The target was a DUF3168 domain-containing protein from Lactobacillus.

Target sequence, possibly a single domain: MIFADQKVYSALANNEKLTKAMADMQTNSTDEDMIFNFDIPEEYQGNKYAPIIRVNYIGNKYRSSDDDGAYTKPRVCVSLWTKTFSQGTKLLPIILDALKGIGFYRYADSHTKDPDTADQPNKQLYMFQLYVNGIIFEEEE

Starting nanobody, numbered sequentially like the target: QVQLQESGGGLVQAGGSLRLSCAASGSTSSINTMGWYRQAPGKQREFVAISGTEFTDYAGSVKGRFTISRDNAKNTVYLQMNSLEPEDTAVYYCNVLKGFKEYWGQGTQVTVSA

Predicted starting complex, target first:
């Protein structure tokens, strides 16, 4: 079984347009892309390695019908941290296009200054959240 | 660090109501997302409801019966559960997303008898 957050994670991590755009905005090099499923290692939590993406699984809605188990409608949250608001507005369309390519569509979003750094001006980050849903077919298990 | 304390669980007859509360304490400035999940015995934890800054969302099985709300001044999220059914029996967990970190409560037991 492949969970929706792993599918979303893979679509983002394997998208060269996205990873190149993120790398162009980073001032510190790393051995890894700053795209994570579930947990962000503590050493990467901050503006030093931004932009950073995290994928979180929210849950499924199972279709109830005479055709039991035909598909599910999972919900996933994609969080993006950037040093500037404009970096976020440049990356969000790329993220949304990558998700559309695997059948996931935004149903809600938000943005704000990151609450962990809201009172730390020299570590300020902007946080964008995309809530997406899609349809998972059996052949992707 | 954020600490979460759920309350309001208990035993209730089918058709009844309960209100769960989850109070966040510690480093609670500007919590972005609060929500509820549940886990029945022998099953995986499942999504129930989430409250972001400008939206709410519900699992299909509880939509129309459960209402999530939050009091940002108290850093507390509530789950009003109406028209309870035996299938709602589970341990209910509070979940908070603050910046890079995800926090979970210890859970509160809800038992719905037929």
């Amino acid at each position: 079984m492949i969970f929706a957050d792993q599918k979303v994670y893979s679509a983002l991590a394997n998208n060269e347009k996205l990873t190149k755009a993120m790398a162009d905005m980073q001032t510190n090099s790393t051995d890894e892309d700053m795209i994570f499923n579930f947990d962000i290692p503590e050493e990467y939590q901050g503006n030093k390695y931004a932009p950073i993406i995290r994928v979180n699984y929210i849950g499924n809605k199972y279709r109830s019908s005479d055709d039991d188990g035909a598909y599910t409608k999972p919900r996933v949250c994609v969080s993006l941290w950037t040093k500037t608001f404009s970096q976020g507005t440049k990356l969000l369309p790329i993220i949304l296009d990558a998700l559309k390519g695997i059948g996931f569509y935004r149903y809600a979003d938000s943005h704000t200054k990151d609450p962990d750094t809201a009172d730390q001006p020299n570590k300020q980050l902007y946080m964008f959240q995309l809530y997406v849903n899609g349809i998972i077919f059996e052949e992707e298990e | 660090q954020v600490q979460l304390q759920e309350s309001g669980g208990g035993l209730v007859q089918a058709g009844g109501s309960l209100r769960l509360s989850c109070a966040a304490s510690g480093s609670t400035s500007s919590i972005n997302t609060m929500g509820w999940y549940r886990q029945a015995p022998g099953k995986q934890r499942e999504f129930v409801a989430i409250s972001g800054t400008e939206f709410t969302d519900y699992a299909g099985s509880v939509k129309g019966r459960f209402t999530i709300s939050r009091d940002n001044a108290k850093n507390t999220v509530y789950l009003q559960m109406n028209s309870l059914e035996p299938e709602d029996t589970a341990v209910y967990y509070c979940n908070v997303l603050k910046g890079f970190k995800e926090y979970w409560g210890q859970g509160t037991q809800v038992t719905v008898s037929a």

Every structure and effect described here came from computer prediction, and none was measured.

The first candidate carried Lys101Arg in the binder's CDR3, where the lysine brushed target Glu42, Gln45 and Arg54. Affinity was expected to stay about the same. Arginine formed a salt bridge with Glu42, but swapping one positive side chain for another apparently added little, and the starting design was kept.

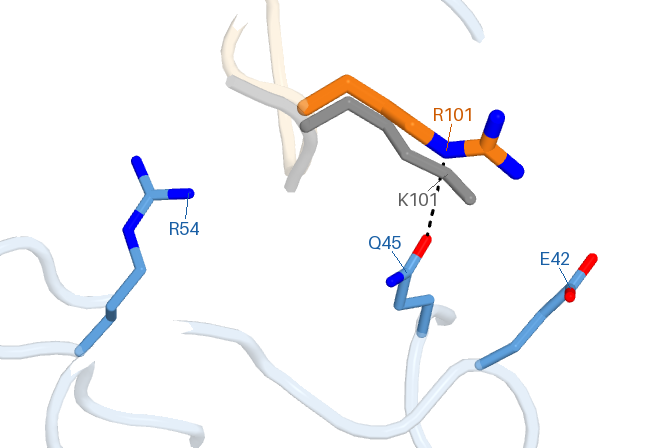
Lys101Arg near target Glu42, Gln45 and Arg54, with the old side chain gray, the new one orange and target residues blue. Only one of the repeated predictions is pictured each time, with dashes for its possible hydrogen bonds; the description keeps to bonds found in a majority of the models.

The next candidate paired Lys101Arg with Phe100Leu. The binder's Phe100 sat in a pocket of target Ile40, Gln45, Gly46, Ile52, Trp81 and Leu125, its backbone hydrogen-bonded to Arg54. The pair was expected to reduce affinity, and the binder could not be placed reliably. Since Lys101Arg alone had been neutral, the likely cause was leucine filling the pocket less fully than a ring.

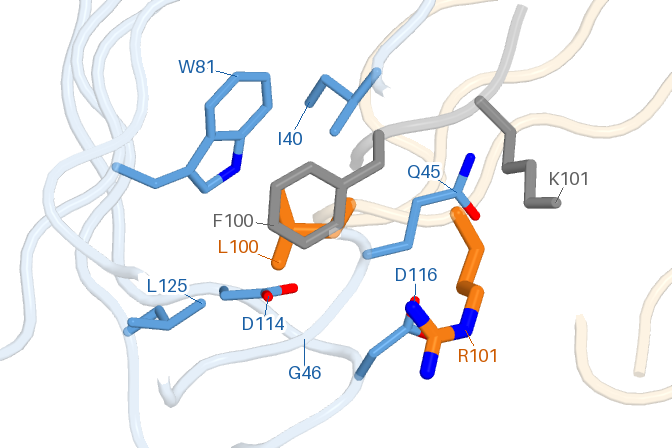
Phe100Leu and Lys101Arg, with target Ile40, Gln45, Trp81 and Leu125.

In CDR2, Asp57Ser replaced an aspartate that made a salt bridge with target Arg75 and a hydrogen bond with Tyr107. Reduced affinity was expected, and no dependable pose emerged. A short, neutral serine presumably could not stand in for that charge pairing.

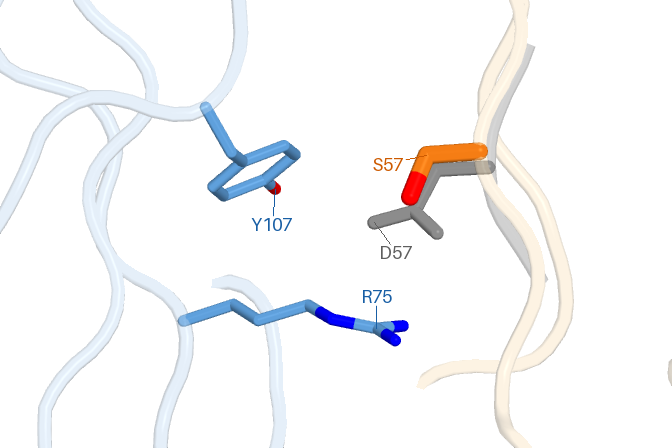
Asp57Ser beside target Arg75 and Tyr107.

Leu97Gln and Lys98Ser came together in CDR3. The leucine grazed target Arg54 and Gln129, and the lysine grazed Pro115 and Asp116. This candidate was expected to enhance affinity and became the best design so far. Gln97 lightly touched target Arg54, Ser79, Met127 and Gln129, while Ser98 made no lasting contact. Glutamine may have suited these largely polar neighbors, though neither replacement was tested alone.

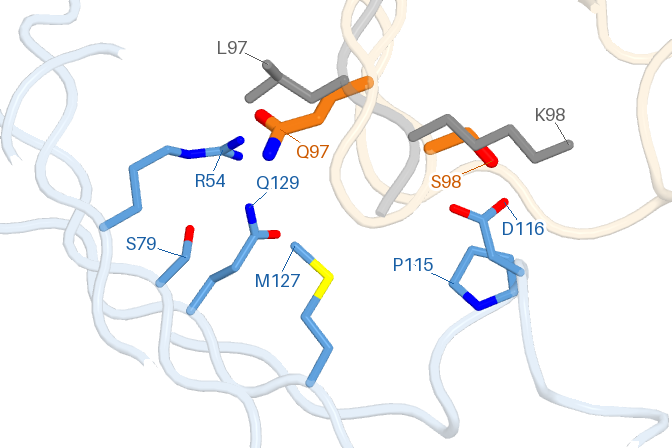
Leu97Gln and Lys98Ser, with target Arg54, Ser79, Asp116 and Gln129.

On that background came Asn32Leu in CDR1, where asparagine rested on target Met127, and Phe55Met in CDR2, where the ring lay against target Ala108 and Tyr131. Together they were expected to reduce affinity. Both kept those contacts, Leu32 added target Gln129, and the binder's Ser29 reached Pro115. However, the binder's Lys101 lost the bonds it had by then formed with target Glu42 and Gln45. That loss, or the missing ring, may have been the cost.

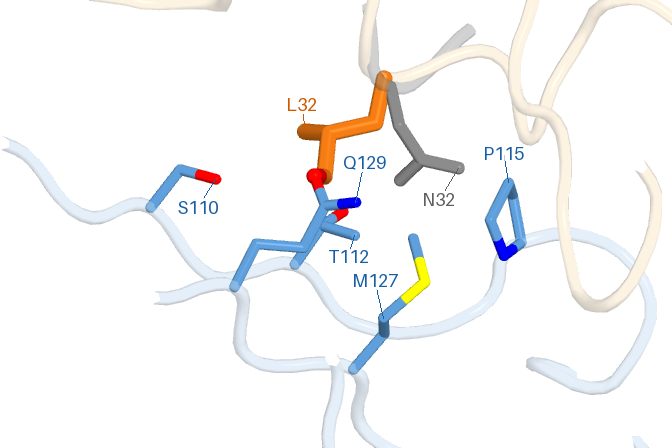
Asn32Leu near target Met127 and Gln129.

Another candidate combined Asp57Tyr, at the salt bridge to target Arg75, with Tyr58Thr, whose tyrosine only skimmed that arginine. It was expected to reduce affinity sharply, and its placement was uncertain. Losing the negative charge was a plausible cause, though the second replacement may have contributed.

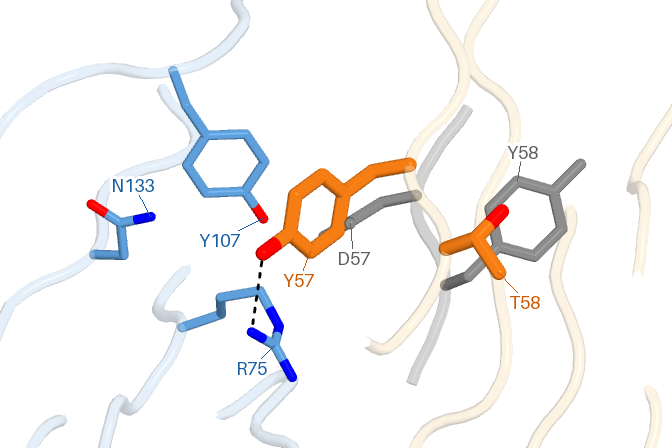
Asp57Tyr and Tyr58Thr, with target Arg75, Tyr107 and Asn133.

Thr53Val, at a CDR2 residue just touching target Ser110, was tried with Asp57Asn, again opposite target Arg75. A large reduction in affinity was expected, with no trustworthy pose. Asparagine has nearly the shape of aspartate but no charge, which again suggested that the salt bridge mattered, although Val53 could not be ruled out.

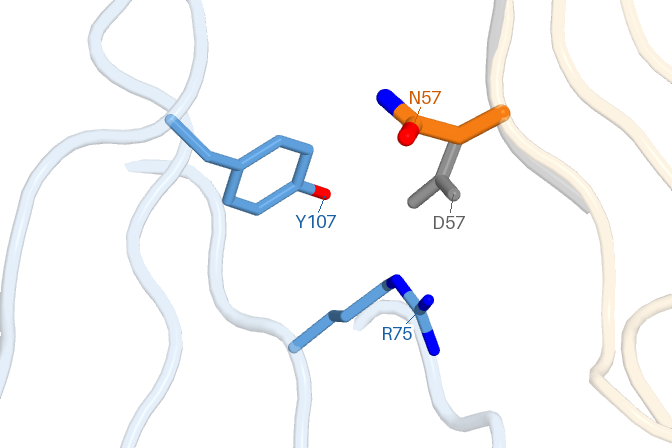
Asp57Asn, laid onto the earlier design's pose, beside target Arg75 and Tyr107.

Phe55Leu changed only the binder's ring lying on target Ala108 and Tyr131. This replacement was expected to reduce affinity greatly and left the binding geometry unresolved. Leucine is also hydrophobic, so these target strands probably favored the broad, flat face of phenylalanine in particular.

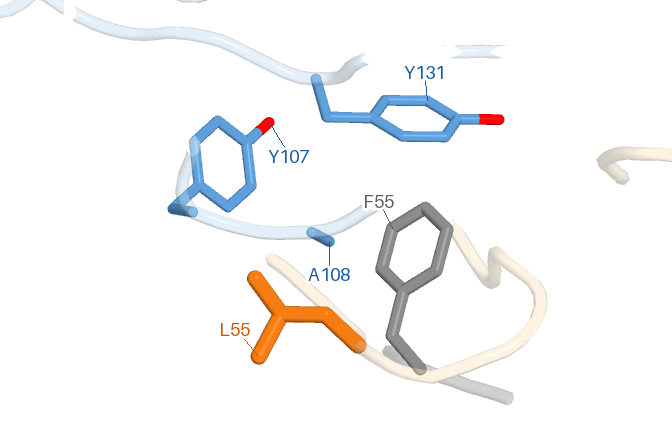
Phe55Leu with target Tyr107, Ala108 and Tyr131.

At the same position, Phe55Tyr was paired with Gly99Asn in CDR3, where glycine lay loosely against target Arg54, Trp81, Asp114 and Met127. Affinity was expected to fall steeply, and no convincing complex formed. Either the added hydroxyl or a side chain in place of glycine could have crowded the interface.

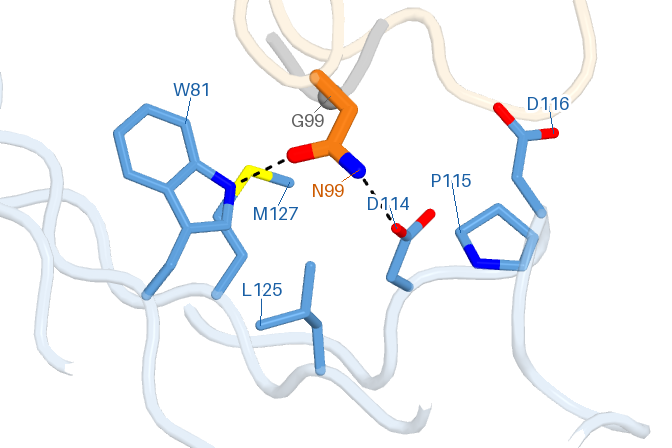
Gly99Asn among target Trp81, Asp114, Asp116 and Met127.

Thr53Leu and Asp57Glu altered the binder residues facing target Ser110 and Arg75, respectively. The expectation was a large reduction in affinity, with no reliable pose. Glutamate kept the charge but lengthened the side chain, so the geometry of the salt bridge may have mattered too, unless the bulkier Leu53 was responsible.

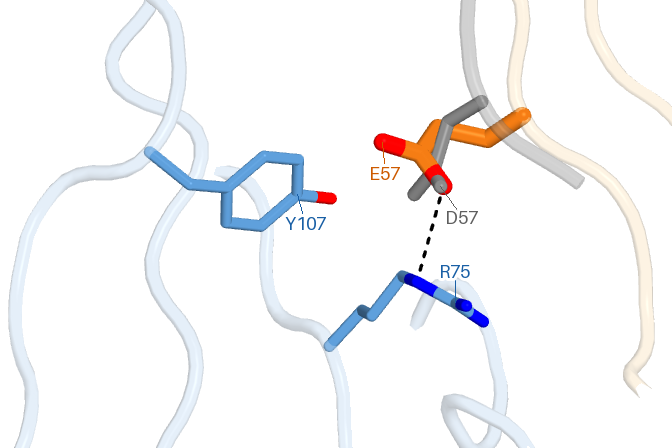
Asp57Glu beside target Arg75 and Tyr107.

Asn32Leu, next to target Met127, returned with Phe100Lys, in the pocket around target Trp81. This candidate was expected to reduce affinity markedly and could not be positioned with confidence. Leu32 had been compatible with a defined pose before, so suspicion fell mainly on putting a charge into a largely hydrophobic pocket.

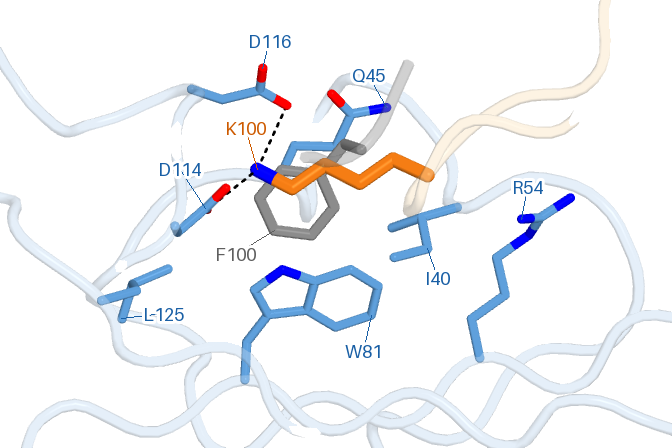
Phe100Lys with target Ile40, Arg54, Trp81 and Leu125.

Ser98Gly, at a binder residue with no lasting target contact, accompanied Phe100Leu in that pocket. Greatly reduced affinity was expected, and the pose was again uncertain. Leucine probably underfilled the pocket, and the glycine may also have loosened CDR3.

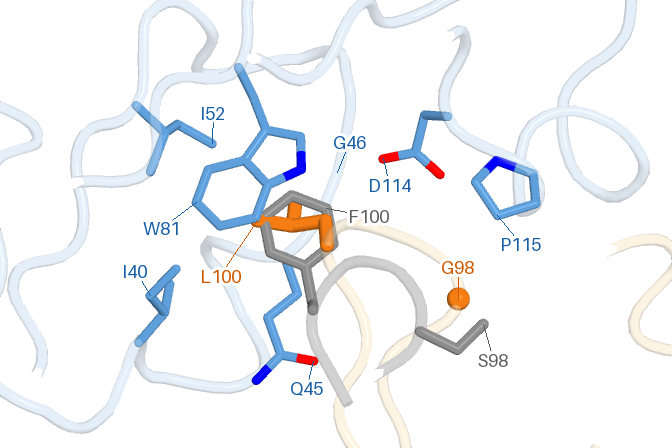
Phe100Leu and Ser98Gly, with target Ile40, Ile52, Trp81 and Pro115.

Ser29Phe in CDR1 and Glu102Ile in CDR3 replaced two residues that had no consistent contact with the target. The pair was expected to enhance affinity, making this the best design so far. Phe29 brushed target Pro115, Ile102 settled against Arg54, and the binder's framework Phe47 gained contact with target Gly59. Isoleucine may have helped by covering the arginine's hydrocarbon stem, but the two replacements were not separated.

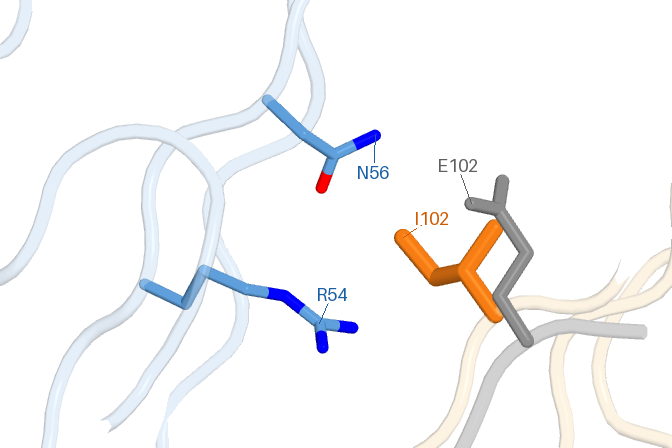
Glu102Ile beside target Arg54 and Asn56.

From there, Gly99Met and Phe100Trp enlarged both the glycine near target Trp81 and Asp114 and the ring in the pocket. They were expected to reduce affinity. Yet Met99 pressed against target Trp81, Asp114 and Leu125, and Trp100 kept the pocket contacts, with a backbone hydrogen bond to Ile40 instead of Arg54. The binder's Ile102 also reached target Asn56. Its Gln97 and Lys101, however, lost hydrogen bonds to target Gln129 and Gln45, suggesting that the extra bulk had shifted the loop.

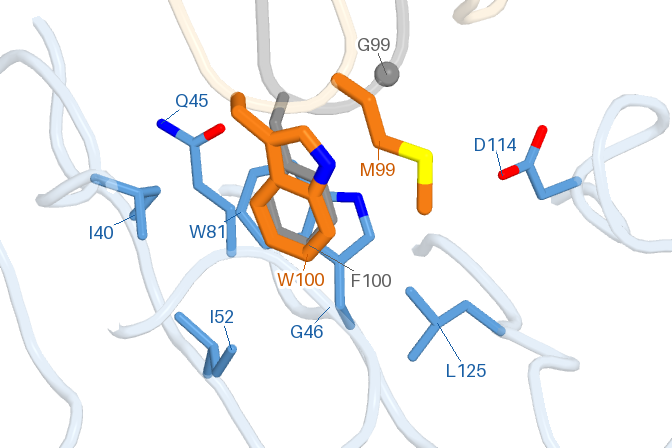
Phe100Trp and Gly99Met, with target Ile40, Trp81, Asp114 and Leu125.

Phe55Leu and Phe100Arg removed two rings, one now lying on target Tyr107, Ala108 and Tyr131, the other in the pocket. The candidate was expected to reduce affinity severely, and no credible pose was found. Phe55Leu alone had been similarly costly, so the arginine's share was unclear.

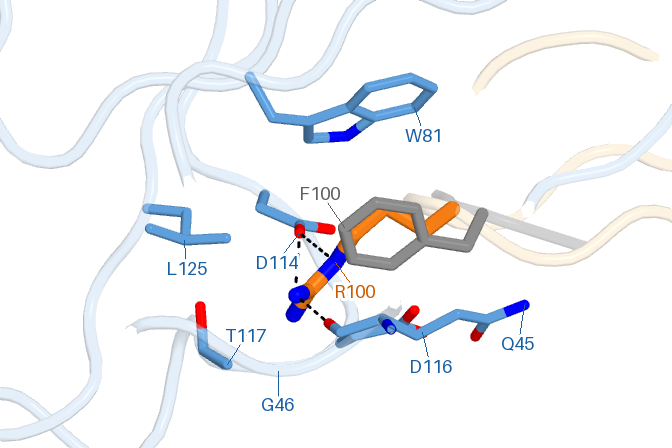
Phe100Arg with target Gln45, Trp81, Asp116 and Leu125.

Ala59Val changed a CDR2 residue grazing target Asn60 and Lys61, while Gly99Ile changed the glycine near target Asp114 and Met127. Lower affinity was expected. Val59 brushed only Asn60, and Ile99 lay against Asp114 and Met127, but the binder's Lys101 again lost its hydrogen bond to target Gln45. A side chain at 99 may have displaced the loop.

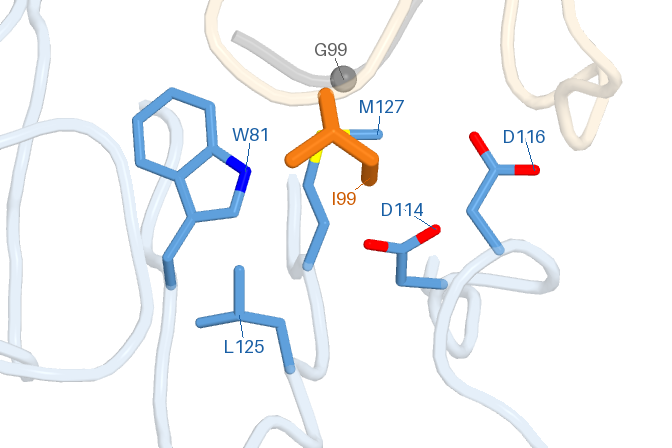
Gly99Ile among target Trp81, Asp114 and Met127.

Ser30Asp in CDR1 was combined with Ile102Leu, at residues resting on target Pro115 and Arg54, respectively. This was expected to reduce affinity. Both contacts survived and Leu102 added target Asn56, so the contacts did not explain the result.

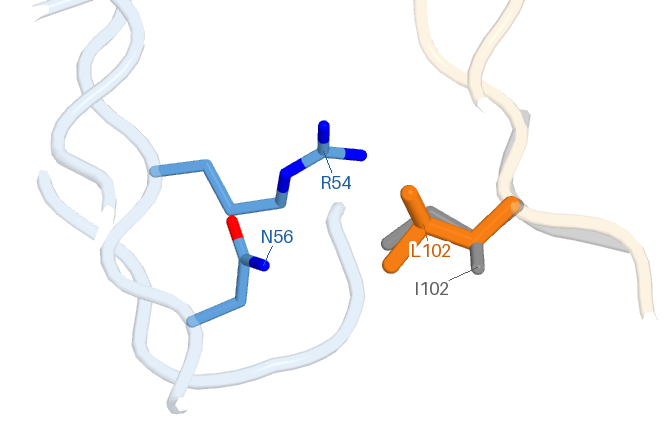
Ile102Leu beside target Arg54 and Asn56.

Thr33Ala shortened a CDR1 residue that by then only grazed target Gln129 and Tyr131. It was expected to enhance affinity and became the best design so far. Ala33 still skimmed Tyr131, and the binder's Ile102 gained contact with target Asn56. The smaller side chain perhaps let the surfaces settle closer.

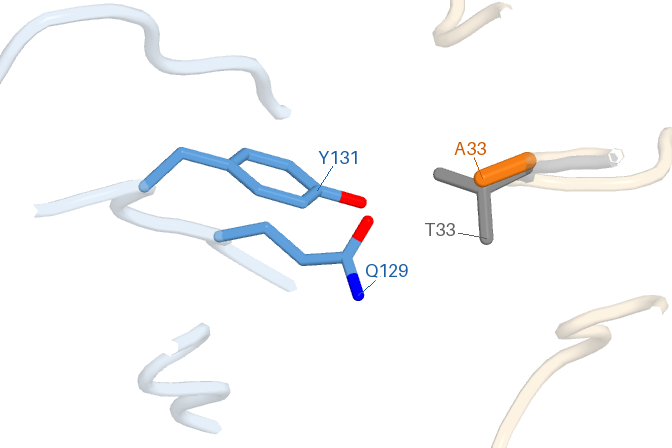
Thr33Ala near target Gln129 and Tyr131.

That candidate was the best overall, carrying Ser29Phe, Thr33Ala, Leu97Gln, Lys98Ser and Glu102Ile. It was expected to enhance affinity greatly over the start, although its predicted interface was only moderately confident.

Final sequence: QVQLQESGGGLVQAGGSLRLSCAASGSTFSINAMGWYRQAPGKQREFVAISGTEFTDYAGSVKGRFTISRDNAKNTVYLQMNSLEPEDTAVYYCNVQSGFKIYWGQGTQVTVSA

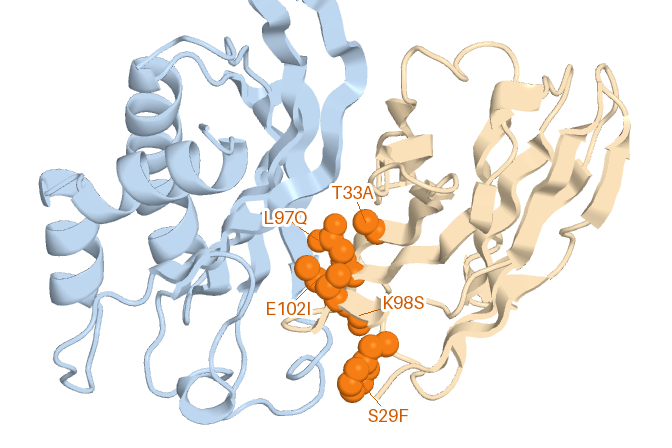
The final complex, with the target pale blue, the binder pale orange and side chains that differ from the start as orange spheres.

Taken together, the predictions favored keeping three binder anchors: Phe100 in the pocket lined by target Ile40, Ile52, Trp81 and Leu125, Phe55 on target Tyr107, Ala108 and Tyr131, and Asp57 paired with target Arg75. Around these, they favored glycine at 99, a small residue at 33 and a positive side chain at 101 facing target Glu42. Gln97, hydrogen-bonded to target Gln129, and Ile102, against target Arg54 and Asn56, also belonged to the favored design, though each arrived with a partner replacement. The binder's Tyr37, Phe47 and Ile50 covered target Ile58 but were never varied.

The predictions argued against replacing either anchoring phenylalanine, neutralizing or lengthening Asp57, or adding bulk at 99, with the caution that most of those changes were tested in pairs. Gains came from positions that had touched the target lightly or not at all, and extra contacts did not pay off when existing hydrogen bonds were lost.